How does a small protein grip a surface where charged side chains sit among aromatic and greasy ones? Covering nonpolar groups can drive association, but burying a charge without a partner is costly. The target here is an Antitoxin SocA-like Panacea domain-containing protein from Bacteroidales, and the binder is a helical minibinder of 79 residues. All structures and outcomes are predictions, with no affinity experiments behind them.

Target sequence: MIDVRTAAKYLLQRYEQESGSTMDEMKLHKLLYFTQRESFVLLGKPMFLDKFEAWKYGPVMRCLRKTHWDRQVQSLSADSEYIPVLEDTLRRYAGMGSWTLSNISHGETCWQKAKDKEVGSYPVEIETSDIEYDARVIKYRRFMCPQ

Starting binder: DDEEEDEDEEELRALLSESNLDRSTIISILMIMDKMIERLEALPEGSPKRKKKLKKLRKLFRRVFRKIMAAEEEEEADQ

This is the structural model for those sequences.
Amino acid sequence: MIDVRTAAKYLLQRYEQESGSTMDEMKLHKLLYFTQRESFVLLGKPMFLDKFEAWKYGPVMRCLRKTHWDRQVQSLSADSEYIPVLEDTLRRYAGMGSWTLSNISHGETCWQKAKDKEVGSYPVEIETSDIEYDARVIKYRRFMCPQ
Amino acid sequence: DDEEEDEDEEELRALLSESNLDRSTIISILMIMDKMIERLEALPEGSPKRKKKLKKLRKLFRRVFRKIMAAEEEEEADQ
């Protein structure tokens, strides 16, 4: 497993390299969520231990909400087993708009379950085991209907 | 290979016959399905054996998936 900020730094750098544009914050949070889910699909394990919160527009990683969160964050090792997961995530999702990614995330059972537990305006953490469950269902849907 | 897959299929069917498909049982089912997919993917792409097993697995997994979805719908209705 790796530091979530290291994963986020990788996504930002690779997106800017490929697109020439700076990634907006909403897209970063959604890609980070999708890469955690994809880590379960491809490797059978989480990429990081940090938990998402279920916000109105989808999963959010609170520590990335801080200014300068990327200061003194280690870069991902060039031989990391997580690089294929991060690259697959970018390939599948980076070309989508932030609002499209938000809408896709609303269909995630893990987000819905945490959102349903919300009391008042206090976001609830998304259980990592619920992300694993959603990843397994998606893996089989891809297997069953490659269309 | 074929004997190991038959054992996995038998275990999968045994788990599906349980009257209570709770979350831990569903996870166990999904793990067995993962193992069966990996064994299939170890076969050469395009081979007749892989194509035949793919069809067999998809039929079995469709039944499994329908039962899992039905169990989830029952839990949602009870909440």

The starting binder cannot be placed reliably on the target. Each trial makes substitutions in the template, meaning the best binder so far, and is judged against it.

## Trial 1: Positions 57 and 61

What happens when L57F and F61Y add a ring and a hydroxyl to the binder's third helix?

Result: The predicted effect is negative. Neither version settles into a dependable position, so contacts cannot explain the loss.

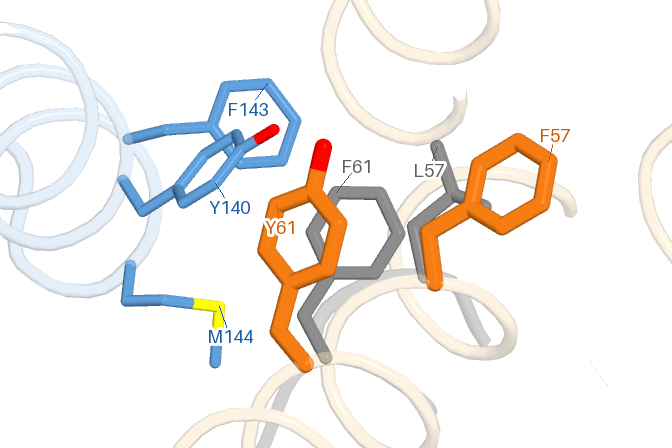
L57F and F61Y with target Y140, F143 and M144, showing old side chains in gray, new ones in orange and target residues in blue. Dashes in these pictures mark polar contacts in a single prediction; only those that persist from model to model count as bonds in the text.

## Trial 2: Positions 61 and 69

Does the third helix prefer F61M and M69L?

Result: The pair is computed to be unfavorable. Both sites stay nonpolar while changing shape, but the binder's placement remains uncertain and offers no explanation.

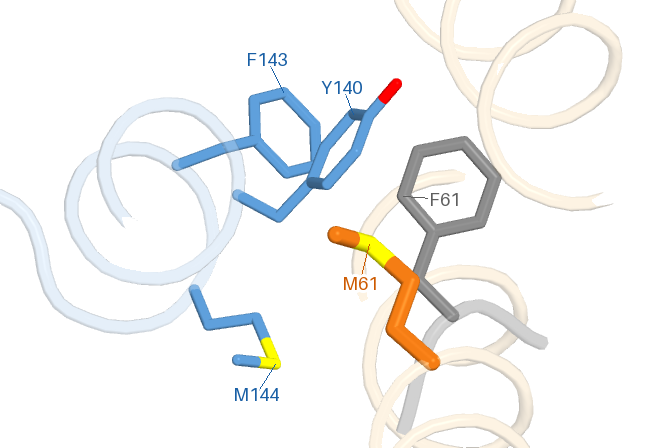
F61M with target Y140, F143 and M144.

## Trial 3: Positions 23 and 58

What if R23F in the second helix and R58L in the third trade positive charges for hydrophobic groups?

Result: The predicted effect is negative. No trustworthy interface emerges, and neither substitution can be blamed alone.

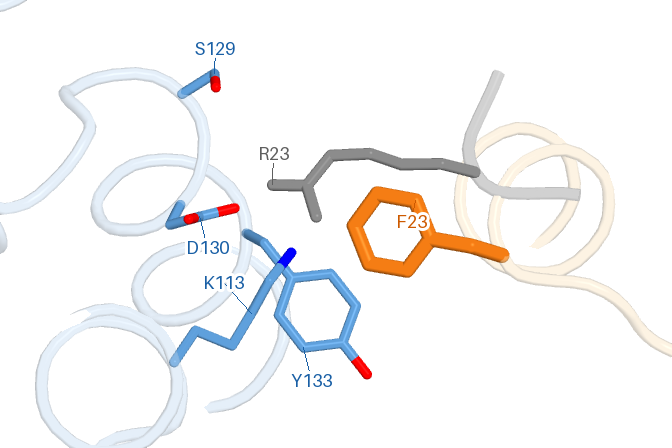
R23F with target K113, S129, D130 and Y133.

## Trial 4: Positions 30 and 54

How do L30I in the second helix and L54F in the third fare?

Result: Together they are computed to be unfavorable. One moves a branch toward the backbone and the other adds a ring, but there are no reliable contacts to interpret.

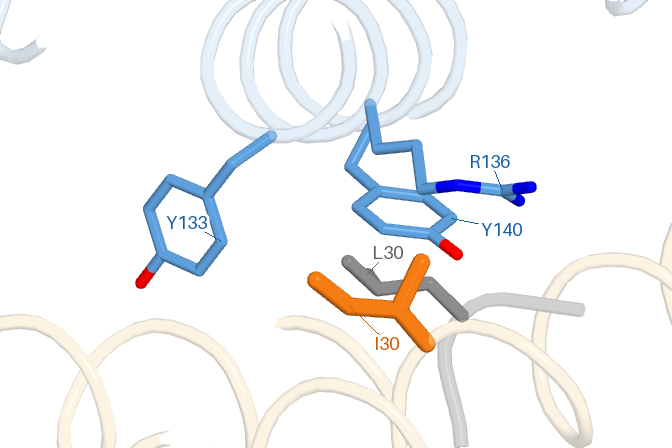
L30I with target Y133, R136 and Y140.

## Trial 5: Positions 54 and 62

Do the large aromatics of L54W and R62Y suit the third helix?

Result: Their predicted effect is negative. The added ring surface yields no defined docking position, and the cause of the decline is unclear.

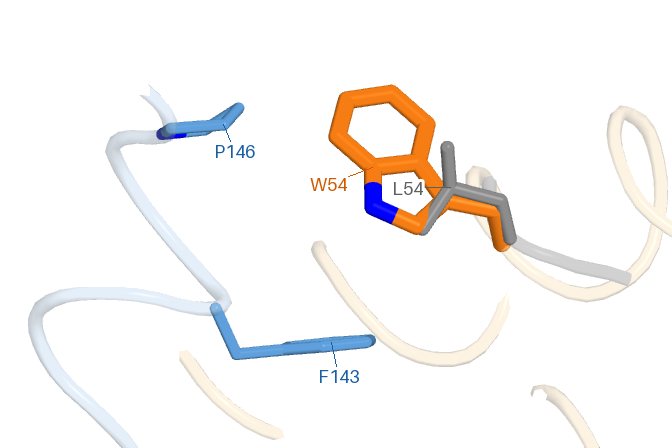
L54W with target F143 and P146.

## Trial 6: Position 34

What does D34Y do by itself in the second helix?

Result: It is computed to be unfavorable. The loss belongs to this exchange of a small acid for a bulky ring, though the unresolved interface cannot tell us why.

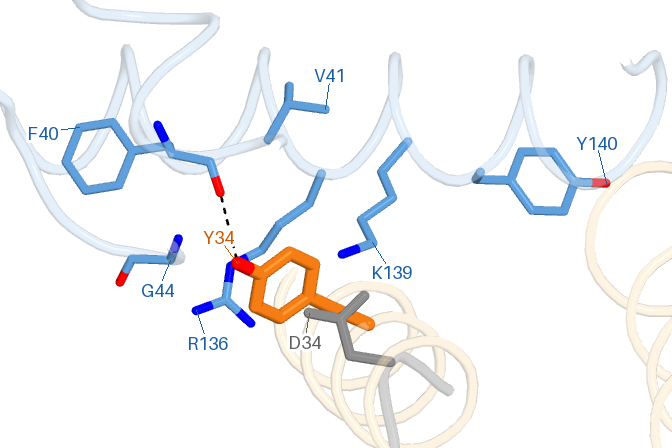
D34Y with nearby target residues including R136, K139 and Y140.

## Trial 7: Positions 69 and 72

And M69I with E72Y, toward the end of the third helix?

Result: The predicted effect is about neutral. The binder still has no settled place on the target, and the template is kept.

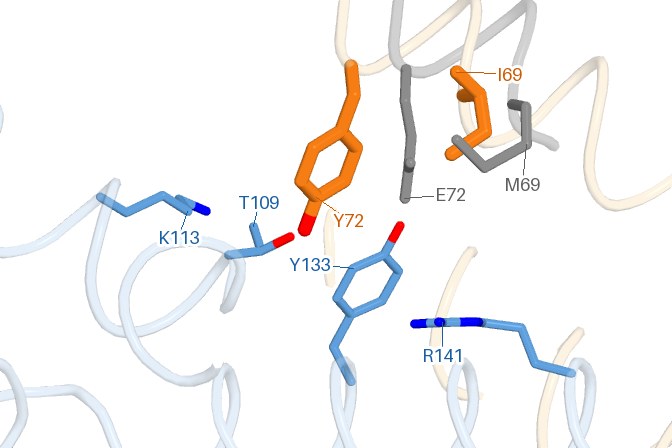
M69I and E72Y with target T109, K113, Y133 and R141.

## Trial 8: Positions 23 and 30

How does the second helix respond to R23Q and L30D?

Result: This combination is computed to be unfavorable. It removes a positive charge and turns a leucine into an acid, but without a credible complex the reason stays open.

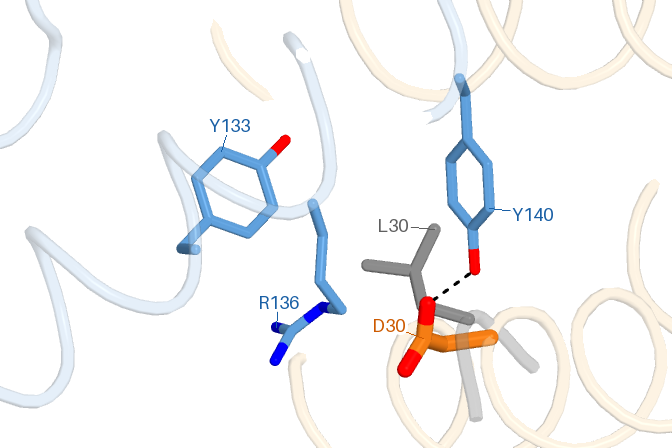
L30D with target Y133, R136 and Y140.

## Trial 9: Positions 27 and 62

What comes of two conservative substitutions, I27M in the second helix and R62K in the third?

Result: The predicted effect is positive, and this design becomes the template. A defined interface appears, with binder M27 lying against target E132 and Y133, while binder K62 just grazes target Y140 and M144. Methionine's flexible, unbranched chain may fit against the tyrosine better than isoleucine does, although the pairing prevents us from assigning credit.

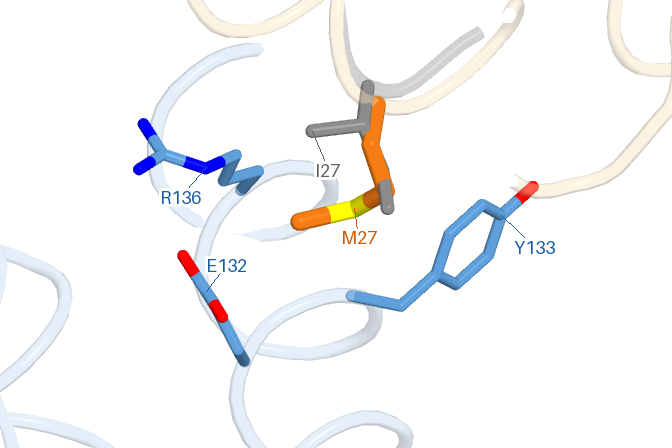
I27M with target E132, Y133 and R136.

## Trial 10: Positions 61 and 69

Can the third helix take isoleucine twice, as F61I and M69I?

Result: The pair is computed to be strongly unfavorable. In the template, binder F61 rests against target Y140 and F143, while binder M69 has no lasting partner. After the substitutions, the binder can no longer be placed with confidence. Position 61 is the likelier cause, since isoleucine branches next to the backbone and may fit poorly against those rings.

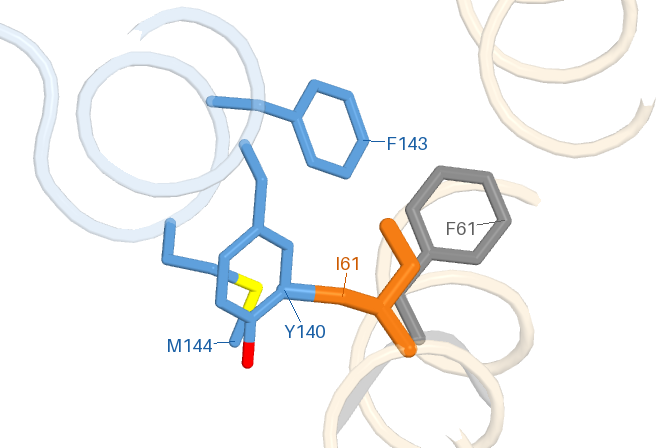
F61I with target Y140, F143 and M144.

## Trial 11: Positions 23 and 62

What if R23F is now combined with K62R, which restores the original arginine?

Result: The predicted effect is strongly positive, and both are carried forward. Binder R23 leans on target Y133 and forms a salt bridge with target D130, but also sits near the positive charge of target K113. Its replacement, F23, lies against target S129 and Y133. Binder R62 makes firmer contact with target M144 than the lysine does.

An uncharged ring plausibly covers the tyrosine while relieving repulsion, which may outweigh the lost salt bridge. Yet R23F is also part of unfavorable trial 3, with R58L and without M27, so its value may depend on the rest of the binder.

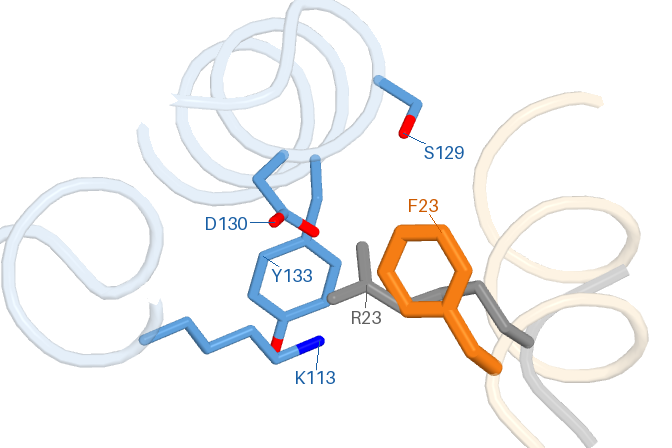
R23F with target K113, S129, D130 and Y133.

## Trial 12: Position 61

What does F61L do alone?

Result: It is computed to be favorable and enters the template. Like the phenylalanine, binder L61 nestles against target Y140 and F143, and binder F65 gains contact with target R141. A smaller side chain may let the helix seat more comfortably. Size is unlikely to be the whole story, because isoleucine, methionine and tyrosine here all belong to unfavorable pairs. Leucine's particular shape, branched farther out than isoleucine, may be what fits.

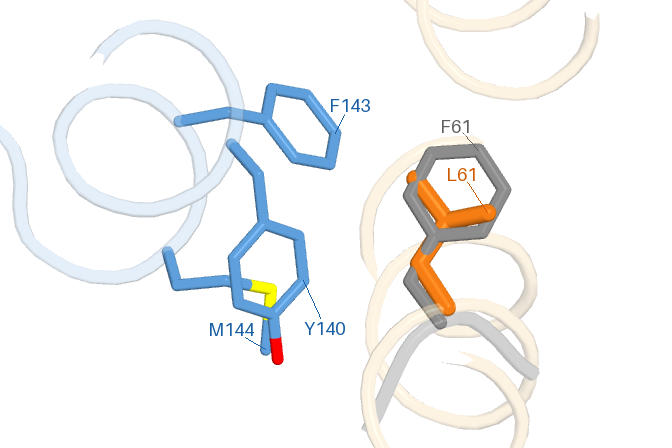
F61L with target Y140, F143 and M144.

## Trial 13: Positions 31, 34 and 58

How does the interface respond to M31R, D34S and R58K together?

Result: The predicted effect is positive, and all three join the template. Binder R31 keeps the methionine's contact with target R136 and adds a salt bridge to target E132, at the price of bringing a like charge near R136. Binder S34 gives up the aspartate's salt bridges to target R136 and K139, instead hydrogen bonding to R136 while still touching K139.

Binder K58 stays against target F143 and M144 but loses the arginine's hydrogen bond to the F143 backbone. Binder I37 also gains contact with target K139. Perhaps closer fit compensates for the lost polar bonds, but no single substitution can claim the gain.

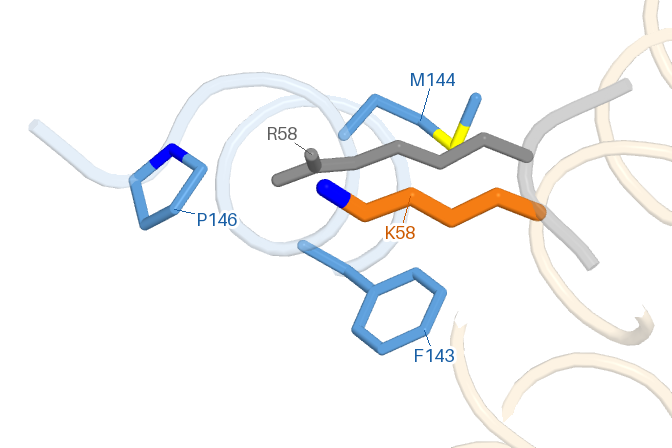
R58K with target F143, M144 and P146.

## Trial 14: Positions 30 and 38

What follows from L30A and E38Q in the second helix?

Result: They are computed to be highly unfavorable. In the template, binder L30 sits against target Y133 and R136, and binder E38 forms a salt bridge with target K139. The variant has no dependable docking position. Alanine probably leaves a gap, and neutral glutamine cannot keep the ion pair. Either or both could be responsible.

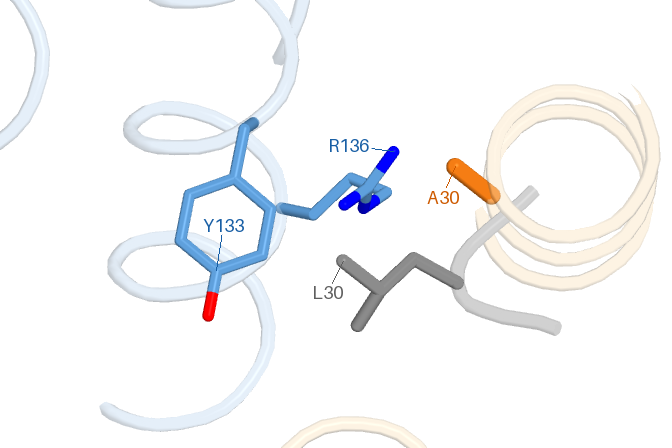
L30A with target Y133 and R136.

## Trial 15: Positions 23, 37 and 65

What about F23M, I37V and F65Y, spread across both contacting helices?

Result: The predicted effect is sharply negative. The template sets binder F23 against target S129 and Y133, binder I37 against target K139 and F143, and binder F65 against target V137 and Y140. With the substitutions, the whole arrangement becomes uncertain. Losing a ring, shortening a chain and bringing a hydroxyl to a nonpolar patch could each spoil the fit, and this trial cannot separate them.

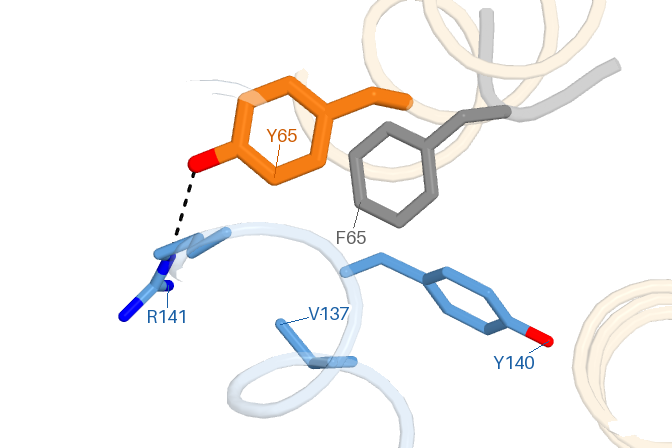
F65Y with target V137, Y140 and R141.

## Trial 16: Positions 1 and 40

Do D1A, in the binder's opening loop, and L40I, in its second helix, matter?

Result: The pair is computed to be roughly neutral, so the template stands. Binder position 1 has no persistent target contact either way. Binder I40 meets target F143 just as the leucine does, suggesting that this spot accepts either shape.

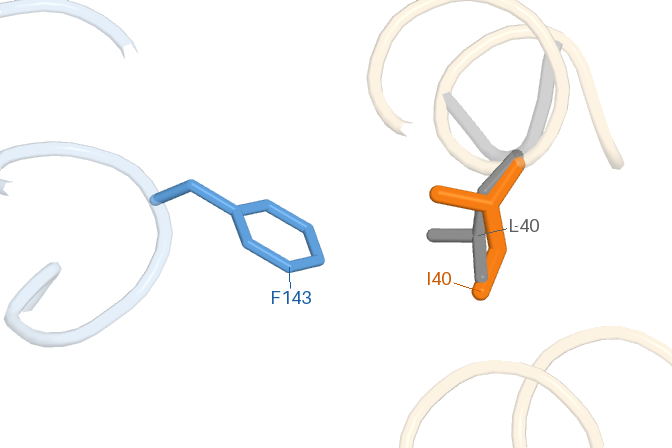
L40I with target F143.

## Trial 17: Positions 31 and 54

How do R31V and L54H compare with the template?

Result: The predicted effect is close to nil, and neither is adopted. Binder V31 still touches target R136, shedding both the salt bridge to target E132 and the repulsion from R136. Those changes may cancel. Binder H54 takes over the leucine's contact with target F143.

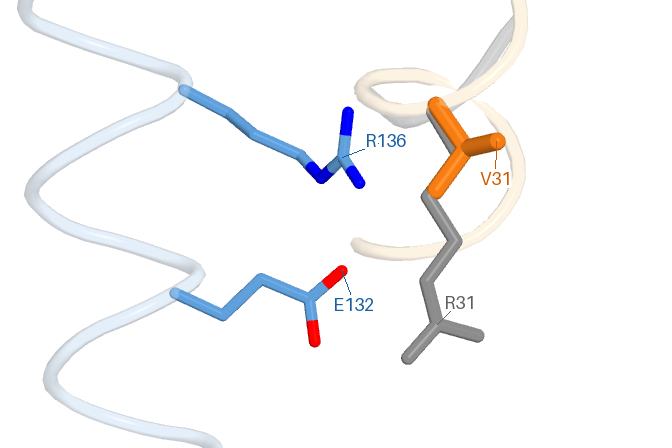
R31V with target E132 and R136.

## Trial 18: Positions 62 and 69

What happens with R62Q and M69E in the third helix?

Result: They are computed to make little difference, leaving the template unchanged. Binder Q62 keeps the arginine's contact with target M144, so charge seems dispensable there. Binder position 69 stays marginal, brushing target Y133 as methionine and target R141 as glutamate.

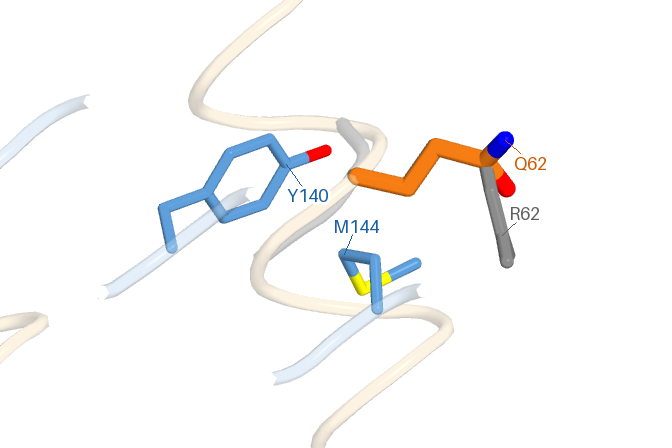
R62Q with target Y140 and M144.

## What the predictions favor

The best design overall comes from trial 13 and carries R23F, I27M, M31R, D34S, R58K and F61L. It is computed to be far more favorable than the start, with a confidently modelled interface.

Final binder: DDEEEDEDEEELRALLSESNLDFSTIMSILRIMSKMIERLEALPEGSPKRKKKLKKLKKLLRRVFRKIMAAEEEEEADQ

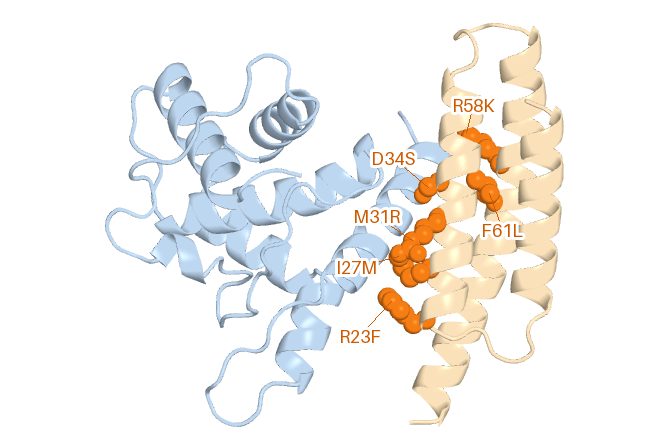
The whole final complex, with the target pale blue, the binder pale orange and side chains that differ from the start as orange spheres.

The predictions favor two binder helices that cover the target's exposed rings with well-fitted nonpolar side chains. Around target Y133, these are binder F23, I26, M27 and L30, with binder E72 adding a hydrogen bond. Around target Y140 and F143, they are binder M33, I37, L40, L54, L57, L61 and F65. Leucine at 61 has the clearest support, since it improves the prediction alone.

Beside target R136 and K139, the favored design uses a small polar serine at binder position 34 and an acid at 38. Long side chains at binder positions 58 and 62 lie along target M144. Binder positions 31, 40, 54, 62 and 69 appear tolerant of some change.

The predictions argue against tyrosine at 34 and, less directly, against isoleucine at 61, trimming the side chains at 23, 30 or 37, neutralizing 38, or adding a hydroxyl at 65. Those less direct warnings all come from combined substitutions. Overall, nonpolar fit appears to count for more at this site than adding salt bridges.